# A nanobody against a bacterial Roadblock/LC7 domain protein

The starting design was a 123-residue nanobody (VHH) set against a bacterial Roadblock/LC7 domain-containing protein. All structures and binding outcomes here were computed, and none was measured.

Target sequence: MKLHPEAEAFCREKLGGLIDRCEGAYGAILSTIDGNELTAATQRELPTSRIAAMSSSLVALGETMAREARQQACKFVIVENSDGYAVTMRITPRLVLTSFAGKQANLGMLLSSSRATADVIASSVKTS

Starting nanobody: QVQLVESGGGLVQAGGSLRLSCAASGSHFSFISMGWYRQAPGKERELVAAINFSGSTNYADSVKGRFTISRDNAKNTVYLQMNSLKPEDTAVYYCNFHGLAIEGNLLDVEPYWGKGTPVTVSS

The two are predicted to dock like this:
Amino acid sequence: MKLHPEAEAFCREKLGGLIDRCEGAYGAILSTIDGNELTAATQRELPTSRIAAMSSSLVALGETMAREARQQACKFVIVENSDGYAVTMRITPRLVLTSFAGKQANLGMLLSSSRATADVIASSVKTS
Amino acid sequence: QVQLVESGGGLVQAGGSLRLSCAASGSHFSFISMGWYRQAPGKERELVAAINFSGSTNYADSVKGRFTISRDNAKNTVYLQMNSLKPEDTAVYYCNFHGLAIEGNLLDVEPYWGKGTPVTVSS
Repeated sequence: MKLHPEAEAFCREKLGGLIDRCEGAYGAILSTIDGNELTAATQRELPTSRIAAMSSSLVALGETMAREARQQACKFVIVENSDGYAVTMRITPRLVLTSFAGKQANLGMLLSSSRATADVIASSVKTS
Repeated sequence: QVQLVESGGGLVQAGGSLRLSCAASGSHFSFISMGWYRQAPGKERELVAAINFSGSTNYADSVKGRFTISRDNAKNTVYLQMNSLKPEDTAVYYCNFHGLAIEGNLLDVEPYWGKGTPVTVSS
């Protein structure tokens, strides 16, 4: 069927915290590496399912480029646009985090807040 | 792996107090919630108290005002302060922690349970 309410609430709260801590951030999406949206926190209307699919492709390309350039691990894929930023990152073998902020946002803050959120979620995921 | 260890149980007179502790071992794993359940002989296991990732608490009606749950995330430990104990509080108390799980394309929880600590309240 679908999302466990407790797990969804936890993830949504952490995504909401990213938006709250980073001035100018307006969206954060947690998805699988296969491009399926798990949950999102947004302050604007976003096509979150389509973005989740795009995010998996961005991560795959970023990781391939890092390998081809012999730069080891890909940490972030950053898309700087006319009116803002999108940042996507793999946070576990299965999970991708994508965040959005307006042009007035501090990119360094967006990167650090996204990494902090990613680390909290990753440290809560079951390991064997 | 993650192992939960309860402590603090025992025998106490009605009206007395006990403080239960439950610590998780096995790395710097973060839990999305922590809680306590109890099971008296011949009865089903029931929730006593839970505390989630934001610090919000939930208590069974039978213990409200008498029991207090708290957590220490740095130590991966949950506590249950039990005051004004009654004979009907007699049970084995189990701690229960939830981790995050990803099952296919679904968010889920992974439950972890302690072995239990007996509490006996004599009249």

Numbering is sequential along each chain, not by an antibody scheme. The nanobody sat across both ends of the target chain. CDR1 and CDR2 covered the target's first helix at E6, A9, F10 and E13, with CDR1 also reaching S123 to K126. CDR3 ran between the ends, making backbone hydrogen bonds to the target's H4, S124 and K126. Each variant was built on and compared with the template, the best design up to that point.

## N to W at position 105, Y to R at position 112

Bearing these CDR3 mutations, the binder was predicted to bind far less strongly. N105 had hydrogen-bonded to the target's T32 and N36, while Y112 only grazed its K126. Tryptophan may have been too bulky, or arginine repelled by the lysine, but the variant had no reliable pose in which to check.

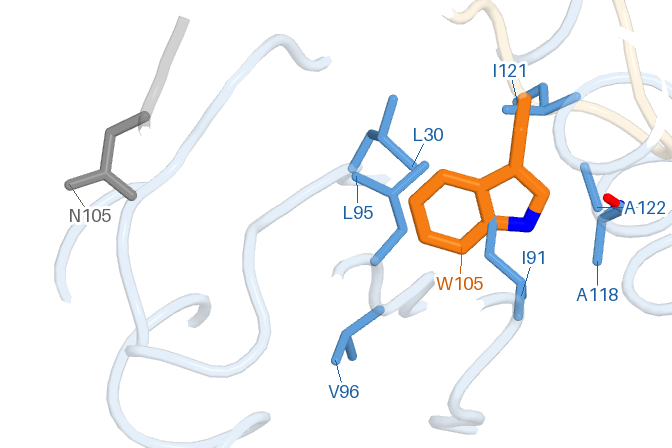
N to W at position 105, overlaid on the template's pose near target L30, I91, L95 and V96, with the old side chain gray, the new one orange and the target blue. Here and below, any dashes link polar atoms that lie close in one sampled model; some don't hold up in repeat predictions, and the text doesn't count them.

## S to N at position 30, G to L at position 99

The predicted binding outlook for this pair was positive. In CDR1, N30 kept serine's backbone hydrogen bond to the target's S123, gave up the other bond to that residue and gained one to S124. In CDR3, L99 lay against the target's S124 and K126, plausibly filling space that glycine had left empty. The binder's L100 also reached target F10, although its F29 lost contact with the target's tail. Both mutations entered the template.

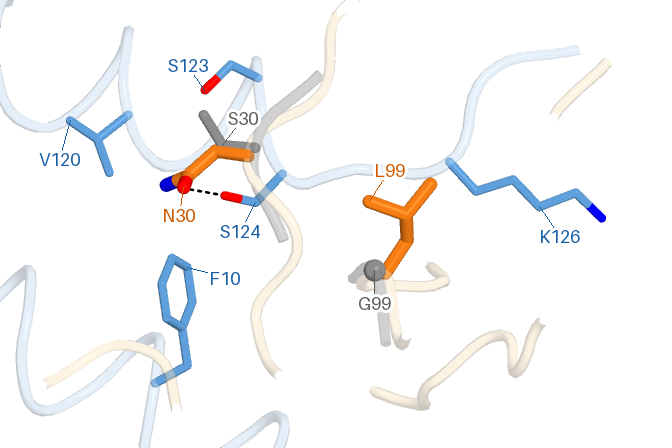
S to N at position 30 and G to L at position 99, with target S123, S124 and K126.

## L to Y at position 107, Y to F at position 112

In this variant, the modelled bond with the target was far weaker than in the template. The binder's L107 had nestled among target L3, A7 and C11. Tyrosine kept the backbone bond to target H4 and the contact with L3, but exchanged A7 and C11 for M1, T32 and L38, suggesting that the ring did not fit leucine's recess. F112 leaned on the target's K126.

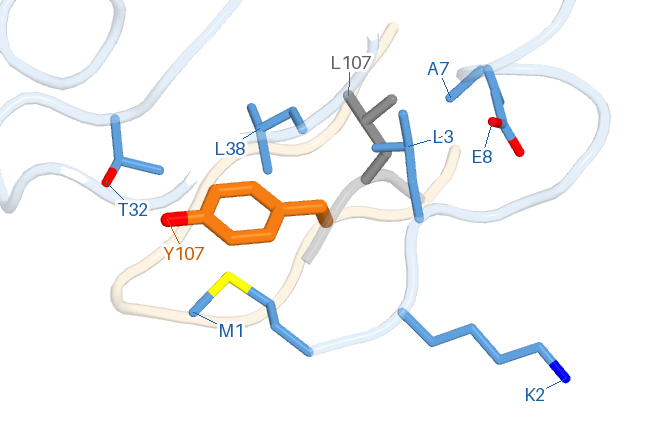
L to Y at position 107, with target M1, L3, A7, T32 and L38.

## N to G at position 105, L to S at position 106

Predicted binding was essentially unaffected by this pair, and the template stayed. G105 gave up the hydrogen bonds to target T32 and N36, and neighbouring G104 lost its bond to target R94. S106 traded leucine's contact with target M1 for a hydrogen bond to the K2 backbone. Either that compensated, or the lost contacts had mattered little.

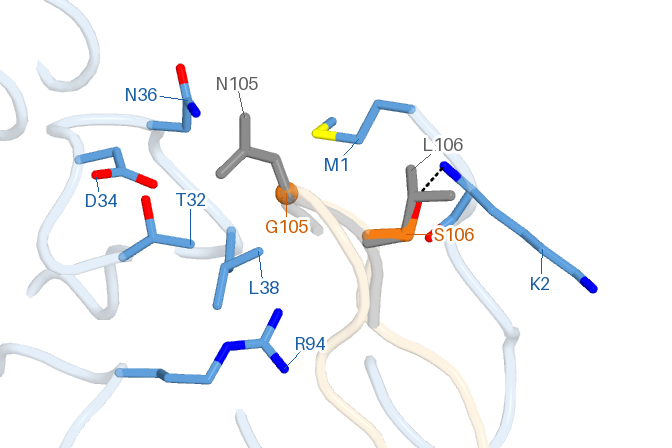
N to G at position 105 and L to S at position 106, with target M1, K2, T32, N36 and R94.

## I to F at position 102, D to S at position 108

Given these CDR3 mutations, the model expected improved binding. I102 had rested on the target's L95, and the broader phenylalanine covered R94 as well. The binder's N105 let go of target N36 and bonded to R94. Position 108 only skimmed target H4 and A7 with either side chain, so the ring offered the more visible explanation, though it was not tested alone. Both mutations were carried forward.

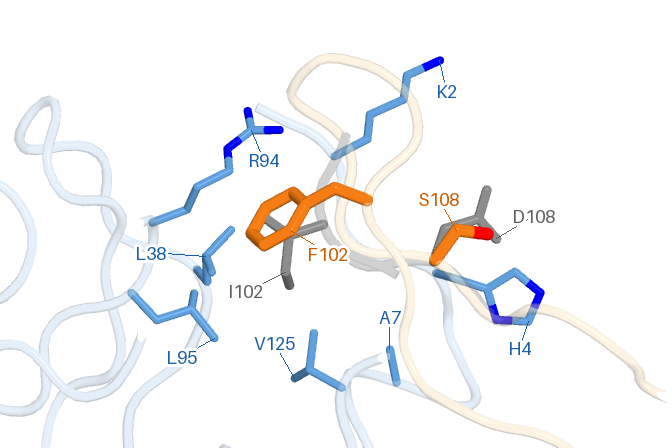
I to F at position 102 and D to S at position 108, with target H4, A7, R94 and L95.

## I to F at position 32, L to Y at position 107

With this pair, the binder's predicted binding ranked far below the template's. I32 in CDR1 had sat against target E6 and F10, and L107 against target L3. The variant could not be placed with confidence. Two added rings may have crowded the target's first helix, and tyrosine at 107 had now accompanied a large drop twice.

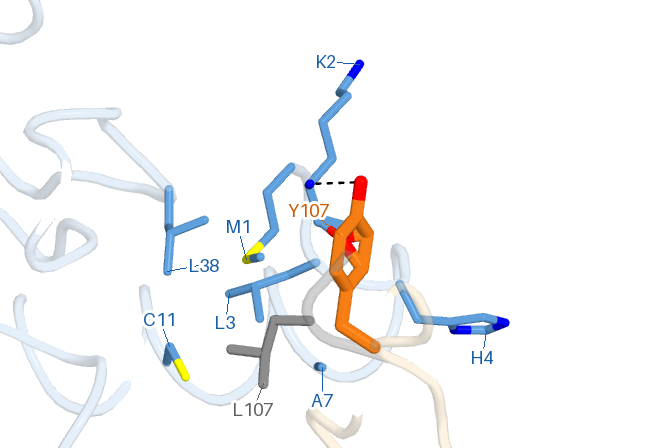
L to Y at position 107, with target L3, H4, A7 and C11.

## F to L at position 53, L to G at position 99

Bearing these mutations, the binder was predicted to bind less strongly. F53 in CDR2 had spanned target A9, F10 and E13, whereas leucine reached only F10. G99 surrendered leucine's packing against target S124 and K126, and N30 lost its bond to S124. A new hydrogen bond from the binder's S54 to target E13 apparently did not offset the uncovered surface.

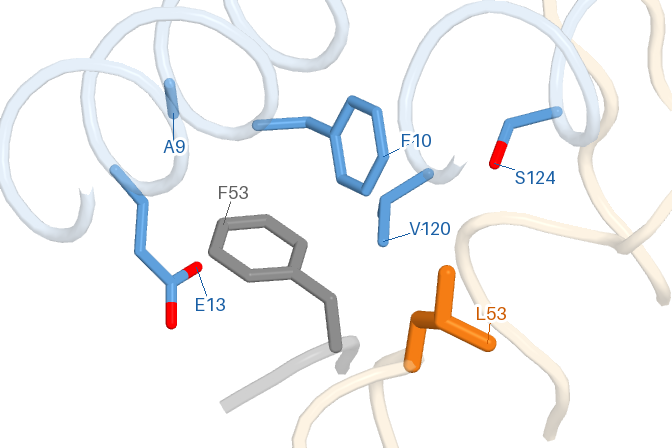
F to L at position 53, with target A9, F10 and E13.

## F to Y at position 53, N to G at position 105

The computed outlook for binding was negative. Y53 kept target F10 but shifted from A9 and E13 toward K14, perhaps to accommodate its hydroxyl. G105 dropped the hydrogen bond to target R94, as did G104. Glycine at 105 had been tolerated in an earlier pairing, but asparagine had since changed partners, so either mutation could have been responsible.

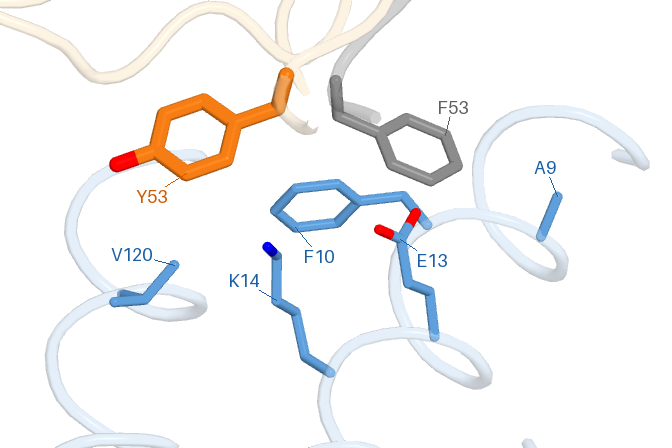
F to Y at position 53, with target A9, F10, E13 and K14.

## F to Y at position 29, L to G at position 106

In this variant, the predicted bond with the target was stronger than in the template. Y29 in CDR1 kept phenylalanine's contacts with target V125 and K126 and added hydrogen bonds to T127, including its backbone. The hydroxyl seemed well suited to this polar tail. G106 shed most of leucine's contact with target K2 and L3, suggesting that this side chain was dispensable. The pair became part of the template.

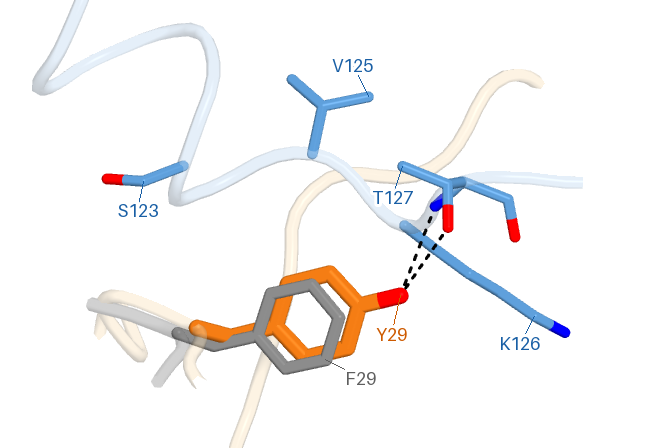
F to Y at position 29, with target V125, K126 and T127.

## H to Y at position 98, A to D at position 101

The computed result for this CDR3 pair was much poorer binding. H98 had both hydrogen-bonded to and pressed against target E6, which tyrosine hardly reached. D101 formed a salt bridge with target K126, where alanine had made little contact, but the binder's Y29 lost its packing against V125 and K126. The new charge pair was apparently worth less than what was disturbed.

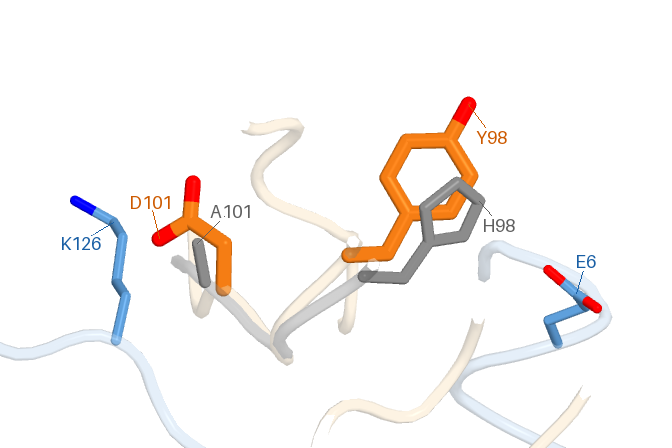
H to Y at position 98 and A to D at position 101, with target E6 and K126.

## Y to G at position 29, S to D at position 108

Given these mutations, the model expected diminished binding. G29 lost tyrosine's hold on target V125, K126 and T127, and L99 slipped off target S124. The restored D108 met target H4. The missing ring was the likelier cause, though aspartate may have contributed.

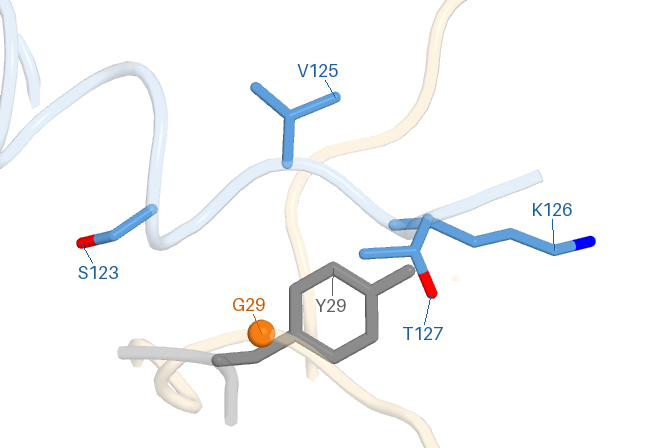
Y to G at position 29, with target V125, K126 and T127.

## L to P at position 99, Y to W at position 112

With this pair, the binder ranked far below the template in predicted binding. P99 lost leucine's close contact with target S124 and K126, and H98 no longer pressed against target E6. Proline may have distorted the base of CDR3. W112 reached target K126, but its own effect could not be separated.

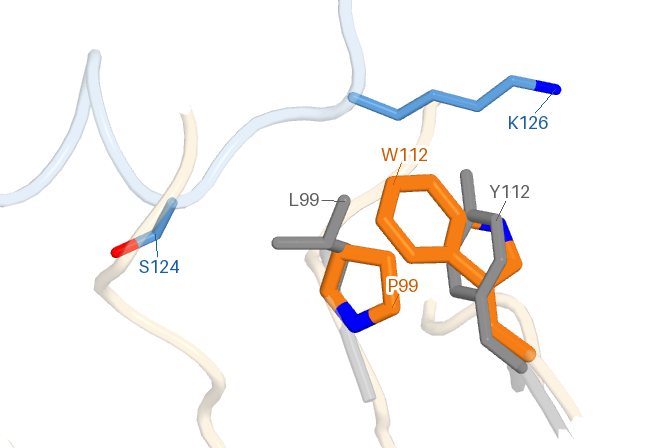
L to P at position 99 and Y to W at position 112, with target S124 and K126.

## Y to T at position 29, H to R at position 98

Bearing these mutations, the binder was expected to bind less strongly. T29 only brushed target S123, its hydroxyl presumably on too short a side chain to reach T127. R98 replaced histidine's hydrogen bond to target E6 with a salt bridge, yet the pair still fell short.

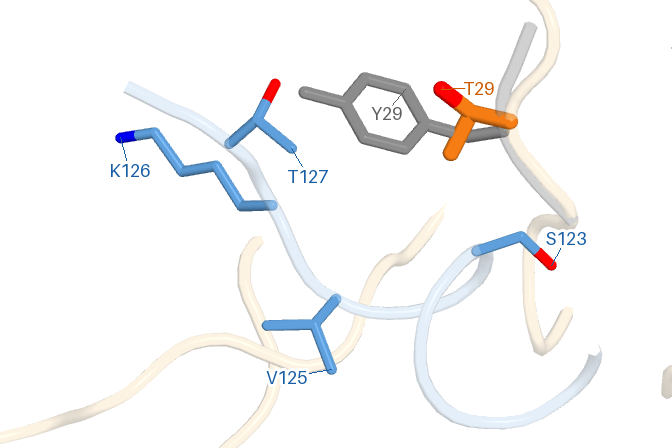
Y to T at position 29, with target S123, V125, K126 and T127.

## S to G at position 33, L to T at position 100

The predicted binding outlook was negative. G33 in CDR1 lost serine's hydrogen bond to target E6. T100 in CDR3 kept the backbone bonds to target S124 and K126, but of leucine's contacts with A7, F10, S124 and V125, only the last survived. Threonine was probably too small and polar to bridge the target's two ends.

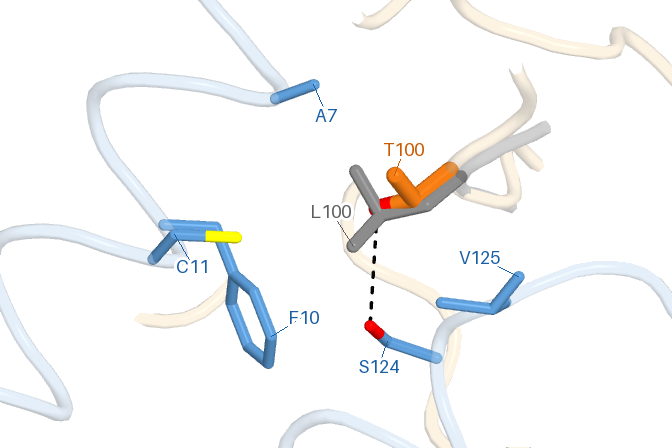
L to T at position 100, with target A7, F10, S124 and V125.

## F to I at position 53, Y to P at position 112

In this variant, the modelled bond with the target was far weaker than in the template. Like leucine, I53 kept target F10 but lost A9 and E13, while the binder's S54 bonded to E13. P112 lost tyrosine's faint contact with target K126. These changes did not explain the size of the drop, though proline may have strained the end of CDR3.

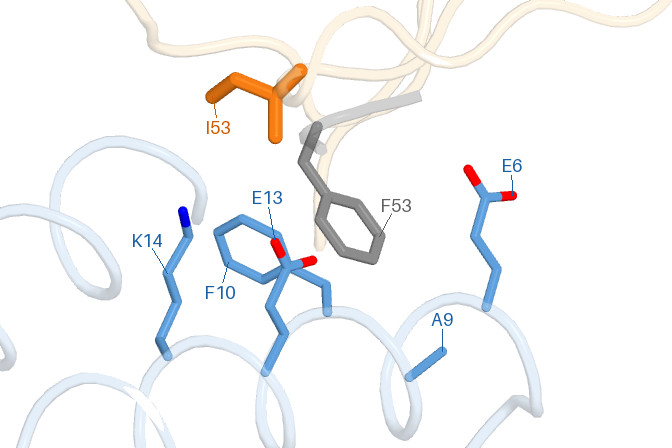
F to I at position 53, with target A9, F10 and E13.

## What the predictions favored

The best design came from F to Y at position 29 with L to G at position 106, and also carried N30, L99, F102 and S108. Its predicted binding was far better than the start's, with a confidently modelled interface.

Final nanobody: QVQLVESGGGLVQAGGSLRLSCAASGSHYNFISMGWYRQAPGKERELVAAINFSGSTNYADSVKGRFTISRDNAKNTVYLQMNSLKPEDTAVYYCNFHLLAFEGNGLSVEPYWGKGTPVTVSS

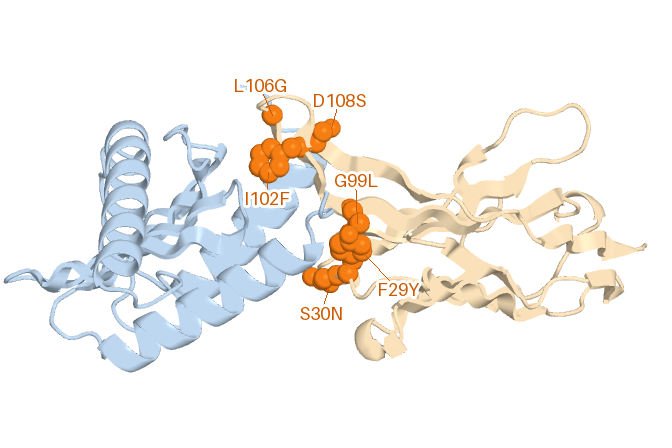
The final complex, with the target pale blue, the binder pale orange and side chains that differ from the start as orange spheres.

Because mutations came in pairs, single-position preferences remained inferences. Along the target's first helix, the predictions favored a binder with phenylalanine at 53, aliphatic side chains at 32, 100 and 107, and hydrogen-bond donors at 33 and 98 facing E6. At the target's tail they favored tyrosine at 29, asparagine at 30 and leucine at 99, alongside L100's backbone bonds and E110's salt bridge to K126. Phenylalanine at 102 suited target R94 and L95, while position 106 needed no side chain.

The predictions disfavored shrinking the binder's side chains at 29, 53, 99 or 100, adding rings at 32, 105 or 107, and placing proline in CDR3. Neither variant with a new salt bridge improved. Every variant that replaced the binder's Y112 fared far worse despite its slight target contact, so the predictions favored leaving it in place.